The target was small ribosomal subunit protein bS16.

Target sequence: MVTIRLARHGAKKRPFYQVVVADSRNARNGRFIERVGFFNPIASEKEEGTRLDLDRIAHWVGQGATISDRVAALIKEVNKAA

Starting nanobody (VHH), numbered sequentially along the chain: QVQLVESGGGMVQPGGSLRLSCAASGFTLSDYDMSWVRRAPGKGPEWVSTIDSGGGSPYYADSVKGRFTISRDNAKNTLYLQMNSLKPEDTALYYCARINEDSDDPDDYDYWGQGTQVTVSS

Predicted starting complex, target first:
């Protein structure tokens, strides 16, 4: 099963997330099909906190990928700002 | 040894408010990323909110944004969820969950409470 989810990157107490397309049969740590964005929960107001490649995300959803609730919230935020 | 105990649920009318509490024992709450997760009748788990140990802004599912506030009191080792403007679709069993620090998946939880029921009905 292919899913679009957050993958924790960065250090303890300094969270940073990649948005990845992953096969649930693969090891989650370090193994994914494609990186399609990022989410930085500690970004300042001057920094870009979220970036999503919406075209690539739509492609994978069209191929049957599921989207985690966390990524769905980010997609909504990005679409609202657009 | 690690234990999470939720409380504060109940029945409220639409538009009402509740504050949920999650008492943590066996670990220091402020050292971990913590989530509230809910399960509505006949549905799978739905992520609600996360507060990271690193002091970033808490973040929320779109369906609760602007209405719910996650917080913690480190002196009491307790996590909170303030729920305002409650809707019937918020009816669920609410869990406090600790994110597994050994996983890259923030939806991989290593400890859960037994949940506290929230029912929003007129």

All structures and binding effects described here were computed, and none was measured.

## Mutant 1: I99->E

Our calculations indicated that I99->E, in the binder's CDR3, favored complex formation with the target. The isoleucine had only grazed target R70, whereas the glutamate formed salt bridges with target R8 and R70. A carboxylate probably suited the space between these positively charged arginines better than a hydrocarbon did. This mutant became the current lead.

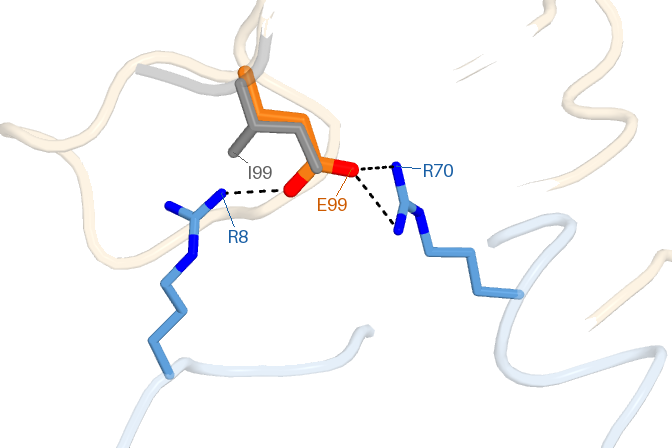
I99->E beside target R8 and R70, with the old side chain in gray, the new one in orange and target residues in blue. In every panel, a dashed line is a polar contact in that particular model; the text counts only contacts that most of the models share.

## Mutant 2: D33->V and G55->R

Predicted affinity following D33->V in CDR1 and G55->R in CDR2 turned out lower. The valine gave up the aspartate's salt bridge to target R8 and only brushed target Y17. The arginine packed against target I42 and hydrogen-bonded to its backbone, but binder S57 lost its backbone hydrogen bond to target P41. The losses may have outweighed the gains, although neither mutation could be blamed individually. The current lead stayed.

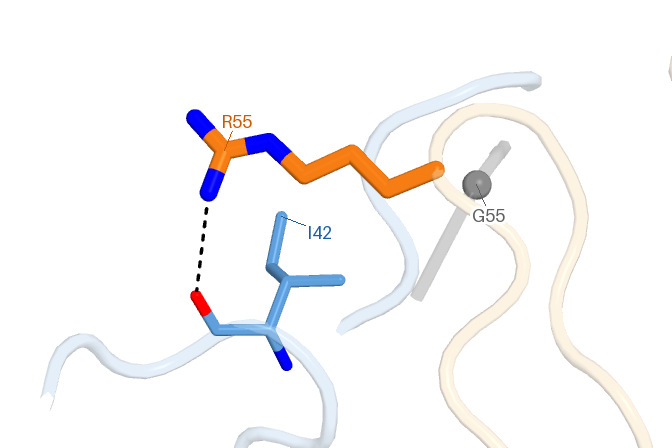
G55->R beside target I42.

## Mutant 3: D33->V and D52->Y

The variant with D33->V and the CDR2 mutation D52->Y, set against the current lead, was a stronger predicted binder. V33 again gave up the salt bridge to target R8, but this time it rested on target P15. Binder D52 had touched target P15 and hydrogen-bonded to Y17, whereas the tyrosine lay against target Y17, F39 and P41.

Aromatic rings and prolines offer broad nonpolar faces, which plausibly made this patch a good home for tyrosine. D33->V had now appeared in both a loss and a gain, so its own contribution remained unclear. Both mutations were carried forward.

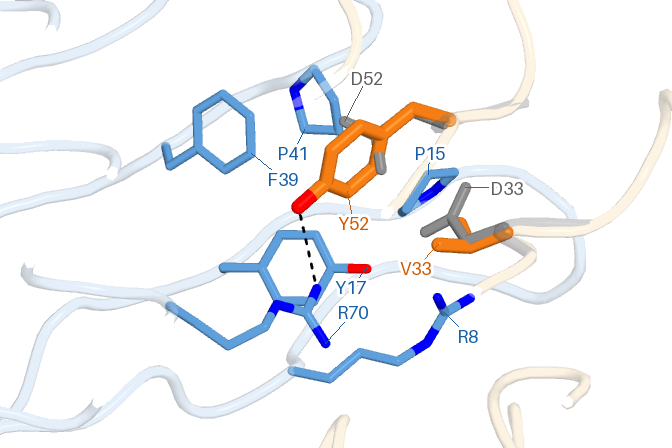
D52->Y and D33->V among target R8, P15, Y17, F39, P41 and R70, with the old binder laid onto the new pose.

## Mutant 4: S35->Y and Y59->N

With S35->Y in CDR1 and Y59->N in CDR2, the binder was predicted to bind more weakly than the current lead. Binder S35 had scarcely reached target R70, and the tyrosine both packed against it and hydrogen-bonded to it. Binder Y59 had covered target F39, A73, L74 and E77, while the asparagine only skimmed F39. Added bulk at one site and lost packing at the other could not be separated here, and neither mutation was kept.

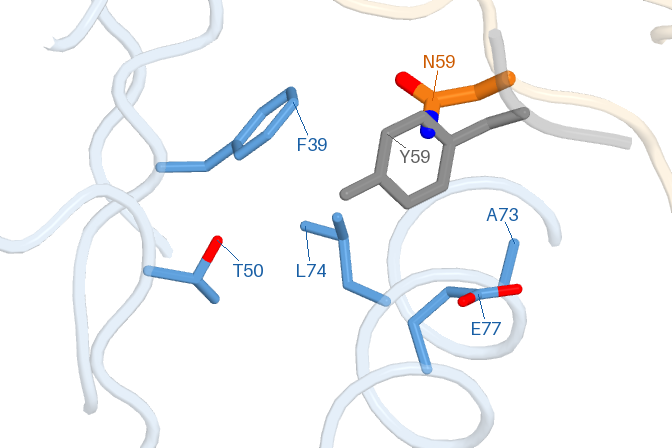
Y59->N near target F39, A73, L74 and E77.

## Mutant 5: Y52->E and E99->V

The calculations indicated that Y52->E with E99->V strongly disfavored complex formation. The valine lost the glutamate's salt bridges to target R8 and R70 and its hydrogen bond to target Y17. Binder E52 contacted target P15, Y17 and P41 but no longer F39, and the pose shifted. Disturbing the charged and aromatic contacts together probably explained the size of the drop, and the pair was discarded.

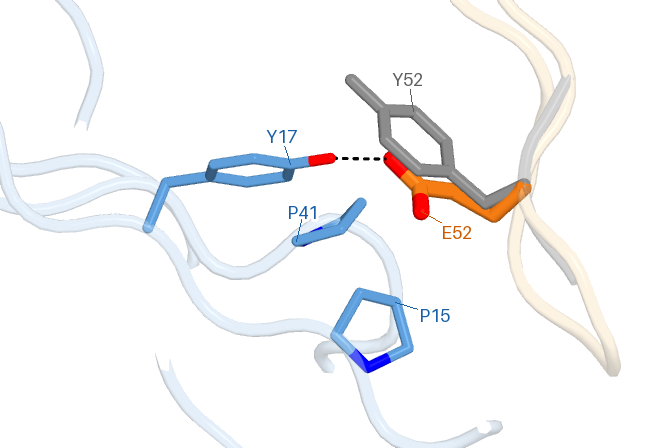
Y52->E near target P15, Y17 and P41, with the old binder laid onto the new pose.

## Mutant 6: D104->E

Computed affinity following D104->E in CDR3 was essentially unchanged. Both residues made a backbone-to-backbone hydrogen bond with target R8, a contact that needs no particular side chain. The longer glutamate added a salt bridge to target R5, but a new contact need not bring a net gain, since charged groups give up water to pair. The current lead kept D104.

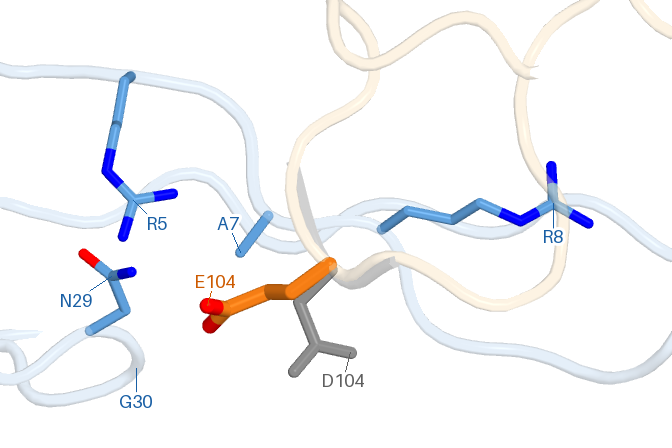
D104->E with target R5, A7, R8, N29 and G30.

## Mutant 7: Y52->M

The Y52->M variant, set against the current lead, was a weaker binder in the model. Methionine packed against target P15 and P41 but lost the tyrosine's contacts with target Y17 and F39. This single mutation suggested that nonpolar character alone was insufficient, and that a flat ring fitted the patch better than a flexible chain. Y52 stayed.

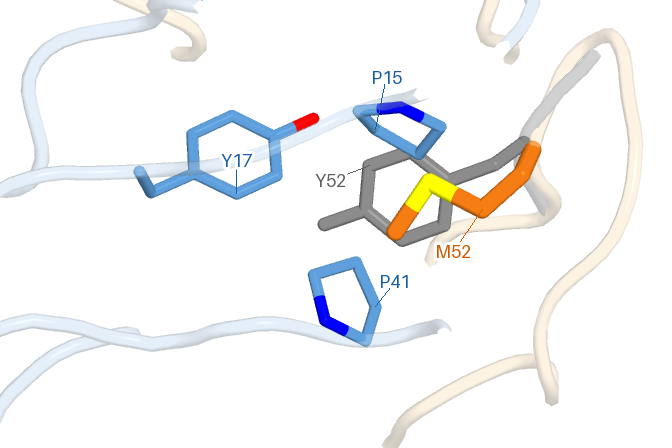
Y52->M near target P15, Y17 and P41, with the old binder laid onto the new pose.

## Mutant 8: S35->W

S35->W gave a binder expected to bind far more weakly than the current lead. Tryptophan packed against target R70, which the serine had hardly touched, while binder Y32 lost contact with target K13. These contacts did not explain so large a drop. Together with mutant 4, the result suggested that binder position 35 had little room for a large ring, and serine was retained.

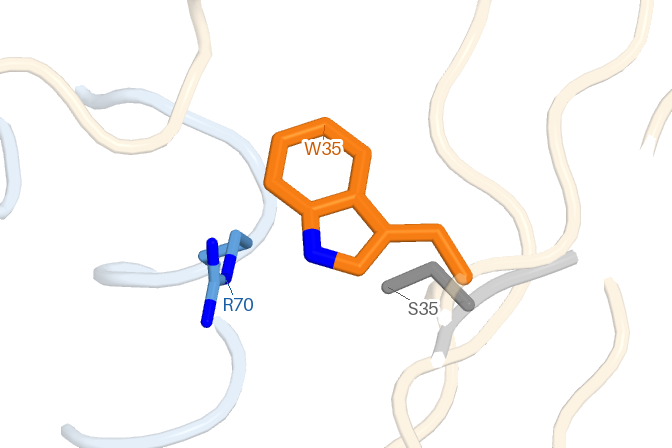
S35->W beside target R70.

## Mutant 9: G55->R and S57->L

Our calculations indicated that G55->R with S57->L, both in CDR2, favored complex formation. Neither old residue had held a steady target contact in the current lead. The leucine now packed against target P41, the arginine just reached target A43, and binder T50 settled against target R70. Extra nonpolar packing by leucine seemed the likelier source of the gain, though no mutant isolated it. Both mutations entered the current lead.

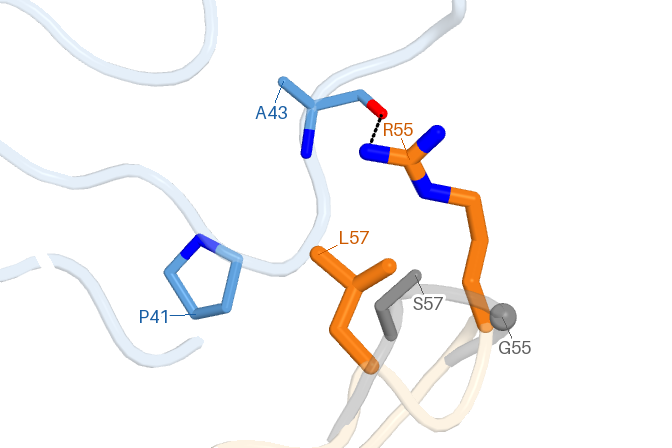
G55->R and S57->L with target P41 and A43.

## Mutant 10: T50->W and S53->Y

Predicted affinity following T50->W and S53->Y, both in CDR2, turned out far lower. The tryptophan extended the threonine's contact with target R70 to D69 and A73. The tyrosine replaced the serine's glancing contacts with packing against target R14, P15, P41 and I42. However, binder W47 lost its packing against target R70 and A73, and binder V33 lost target P15. The large rings may have displaced neighbors that already fitted well, and both were dropped.

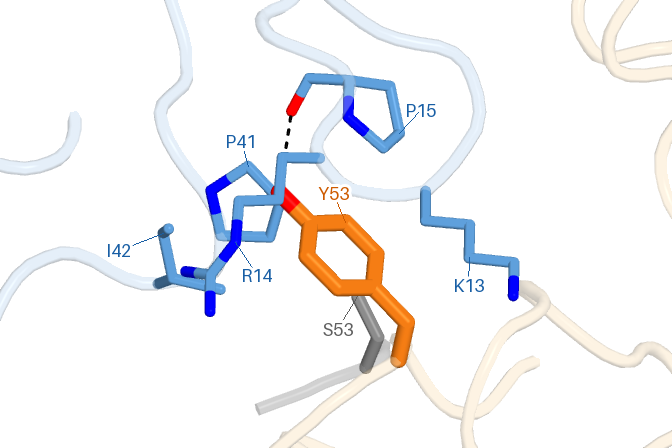
S53->Y among target K13, R14, P15, P41 and I42.

## Mutant 11: R55->D and Y59->T

The variant with R55->D and Y59->T was predicted to bind about as well as the current lead. The aspartate lost the arginine's faint contact with target A43, and the threonine kept only a light touch on target F39, giving up A73, L74 and E77. Binder L57 gained packing against target F39, perhaps compensating. Neither mutated position appeared critical, and the current lead was unchanged.

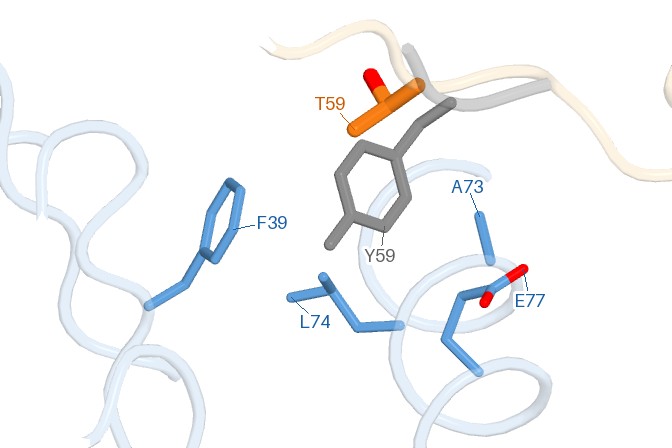
Y59->T near target F39, A73, L74 and E77.

## Mutant 12: E99->Q

With E99->Q, the binder was computed to bind about as strongly as the current lead. Glutamine lost the salt bridges to target R8 and R70, but hydrogen-bonded to R8 and kept the contacts with target Y17. Binder T50 and Y109 gained hydrogen bonds to target R70. This refined the lesson of mutant 1, since hydrogen bonding at position 99 may have mattered more than charge itself. E99 was retained.

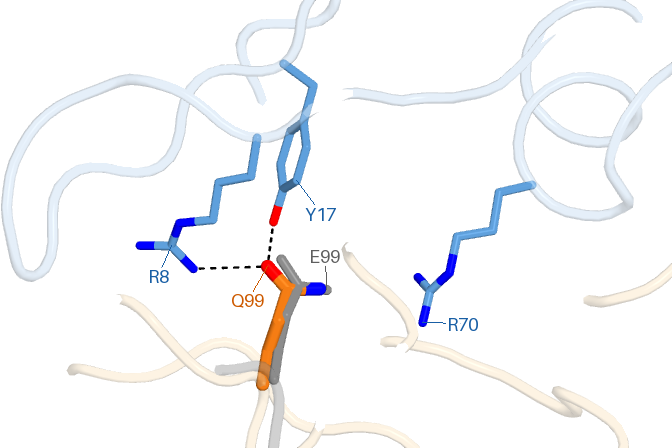
E99->Q with target R8, Y17 and R70.

## Mutant 13: Y59->A

The calculations indicated that Y59->A was roughly neutral toward complex formation. Alanine kept none of the tyrosine's packing against target F39, A73, L74 and E77, and binder L57 again picked up F39. A side chain with extensive contacts thus appeared dispensable, at least with L57 present. This cast more suspicion on S35->Y in mutant 4, although that mutant had lacked the leucine. The current lead kept Y59.

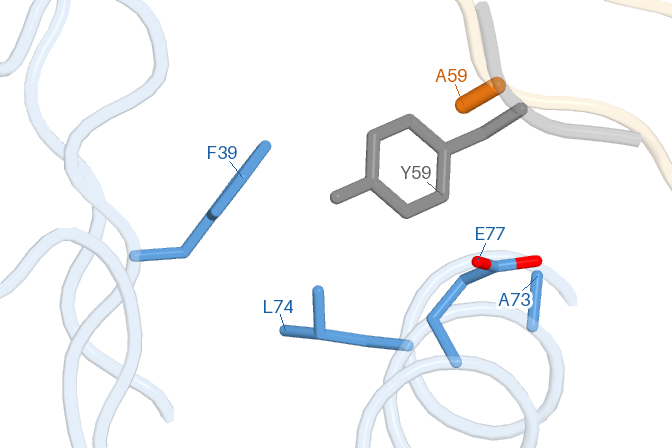
Y59->A near target F39, A73, L74 and E77.

## Mutant 14: Y52->F and L57->H

Modelled affinity following Y52->F and L57->H turned out lower. Phenylalanine preserved the packing against target Y17, F39 and P41, but lacked the hydroxyl that had hydrogen-bonded to target R70 in the current lead. Histidine only brushed target F39 and P41, losing the leucine's packing on the proline. Because the same hydrogen bond had vanished without penalty in mutants 11 to 13, L57->H was the more plausible cause, though it was not tested alone. Neither mutation was kept.

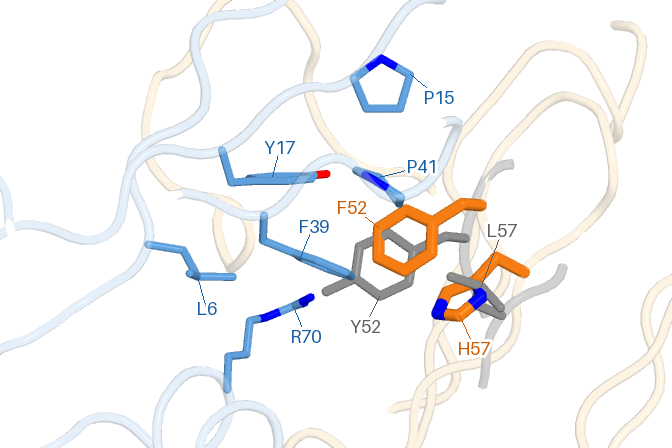
Y52->F and L57->H among target Y17, F39, P41 and R70.

## Mutant 15: S53->E and E99->W

The variant with S53->E and E99->W, set against the current lead, was a far weaker predicted binder. No reliable pose emerged, so the new contacts could not be read. One possibility was that bulky tryptophan could not fit where glutamate had engaged target R8, Y17 and R70, but the new charge at binder position 53 could also have contributed. The pair was discarded.

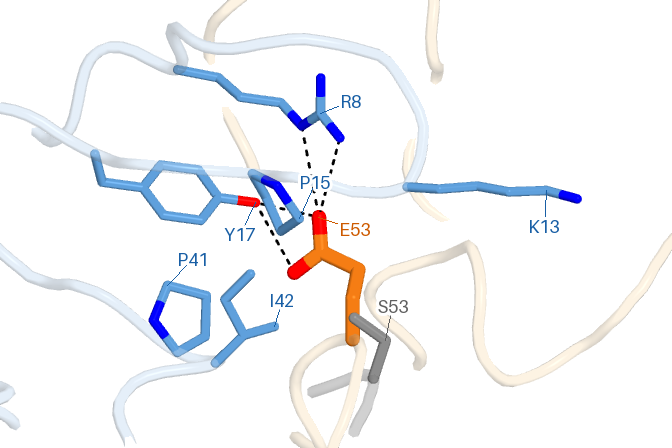
S53->E with target K13, P15, P41 and I42.

## Mutant 16: Y32->Q and E101->L

Y32->Q in CDR1 with E101->L in CDR3 gave a binder expected to bind far more weakly than the current lead. Glutamine lost the tyrosine's packing against target K13. Binder E101 had lain against target R8, K12 and K13, forming a salt bridge with R8 and a hydrogen bond to the K13 backbone, whereas leucine merely packed against K12. This basic stretch probably favored an acidic partner, although either mutation could have contributed. Both were dropped.

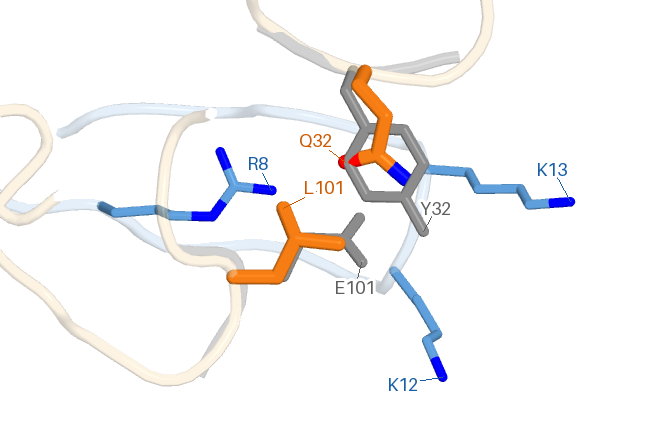
E101->L and Y32->Q with target R8, K12 and K13.

## Mutant 17: Y52->H and Y59->R

Our calculations indicated that Y52->H with Y59->R strongly disfavored complex formation. Histidine still touched target Y17, F39 and P41 but made no hydrogen bond to R70. Arginine kept target F39 and formed a salt bridge with E77 while losing A73 and L74, and binder L57 came away from target P41. A smaller, more polar ring may have served the nonpolar patch poorly, but the contacts only partly explained the large drop. The current lead stayed.

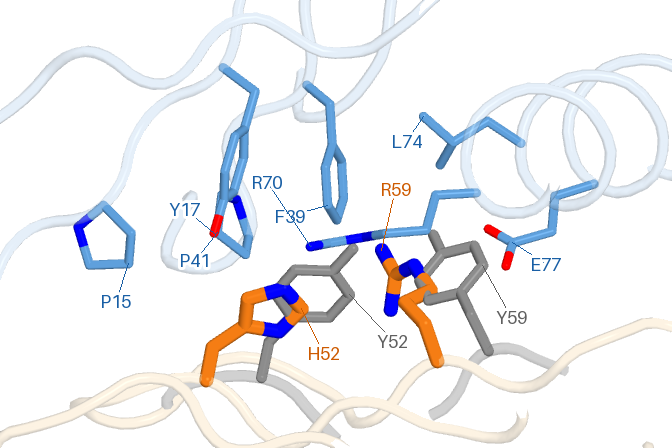
Y52->H and Y59->R among target Y17, F39, P41, R70, L74 and E77.

## Mutant 18: V33->I and E101->V

Predicted affinity following V33->I and E101->V turned out far lower. Isoleucine rested on target P15 just as valine had. Binder V101 retained only the contact with target K12, losing the glutamate's bonds to R8 and K13. Since the change at position 33 was conservative and mutant 16 had behaved similarly, removing E101 was the likelier cause. Neither mutation was carried forward.

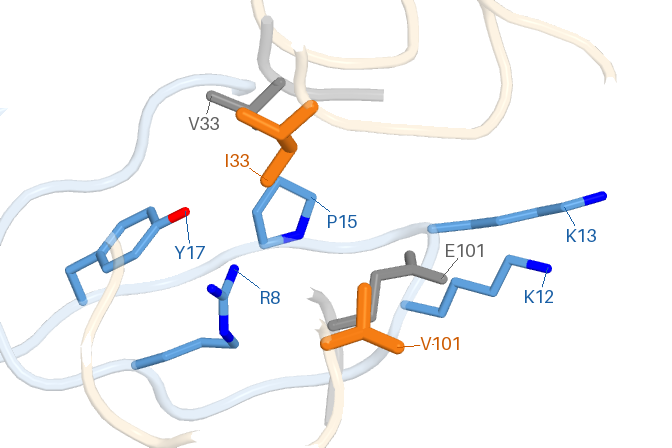
E101->V and V33->I with target R8, K12, K13, P15 and Y17.

## Mutant 19: V33->D and P106->G

With V33->D and the CDR3 mutation P106->G, the binder was computed to bind far more weakly than the current lead. The restored aspartate still touched target P15 and hydrogen-bonded to Y17, but did not recover its salt bridge to R8. Glycine exchanged the proline's packing against target L6 and Y17 for backbone hydrogen bonds to L6 and R70. Replacing rigid proline may have loosened the loop, although the aspartate could have shared the blame. Both were discarded.

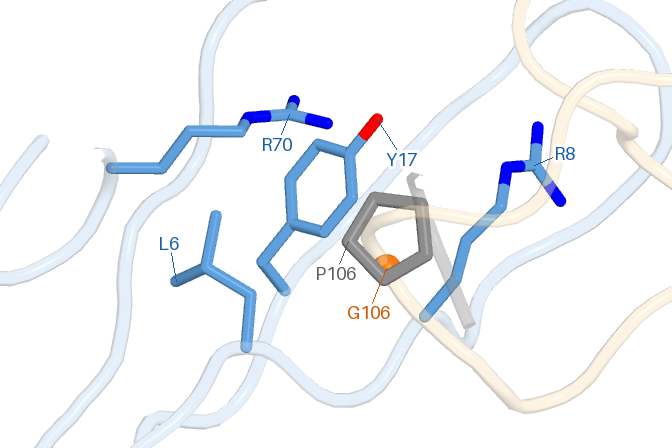
P106->G with target L6, R8, Y17 and R70.

## The overall best design

Mutant 9 was the best design, carrying D33->V, D52->Y, G55->R, S57->L and I99->E. It was predicted to bind far better than the starting nanobody, and its interface was modelled with confidence.

Final sequence: QVQLVESGGGMVQPGGSLRLSCAASGFTLSDYVMSWVRRAPGKGPEWVSTIYSGRGLPYYADSVKGRFTISRDNAKNTLYLQMNSLKPEDTALYYCARENEDSDDPDDYDYWGQGTQVTVSS

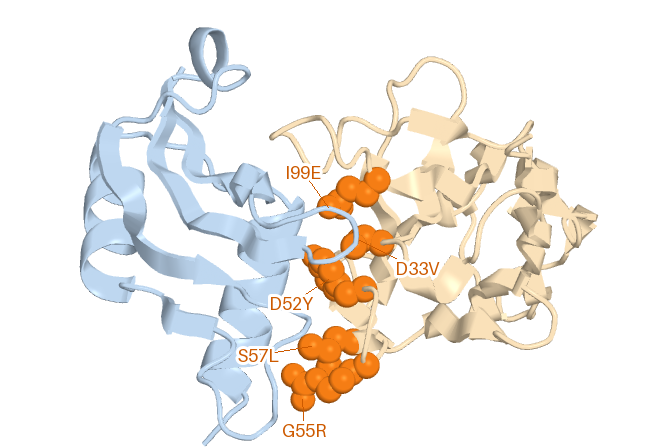
The whole final complex, with the target in pale blue, the binder in pale orange and side chains that differ from the start as orange spheres.

## What the predictions favored

Against the target's basic residues, the predictions favored acidic or polar side chains in CDR3. Binder position 99 did well with glutamate or glutamine reaching target R8 and Y17. Position 101 appeared to need its glutamate beside target R8, K12 and K13, although it was only changed in paired mutations.

Against target Y17, F39 and P41, they favored tyrosine at binder position 52, probably helped by leucine at 57. The best design also placed binder V33 on target P15 and binder P106 on target L6 and Y17, though neither was tested alone. Binder positions 55 and 59 tolerated quite different side chains, and 104 accepted either acid.

The predictions argued against large rings at binder position 35 and, less certainly, at 50 and 53. They also disfavored designs with nonpolar residues at 99 or 101, or glycine at 106. Added bulk that made new contacts at the expense of established ones was best avoided.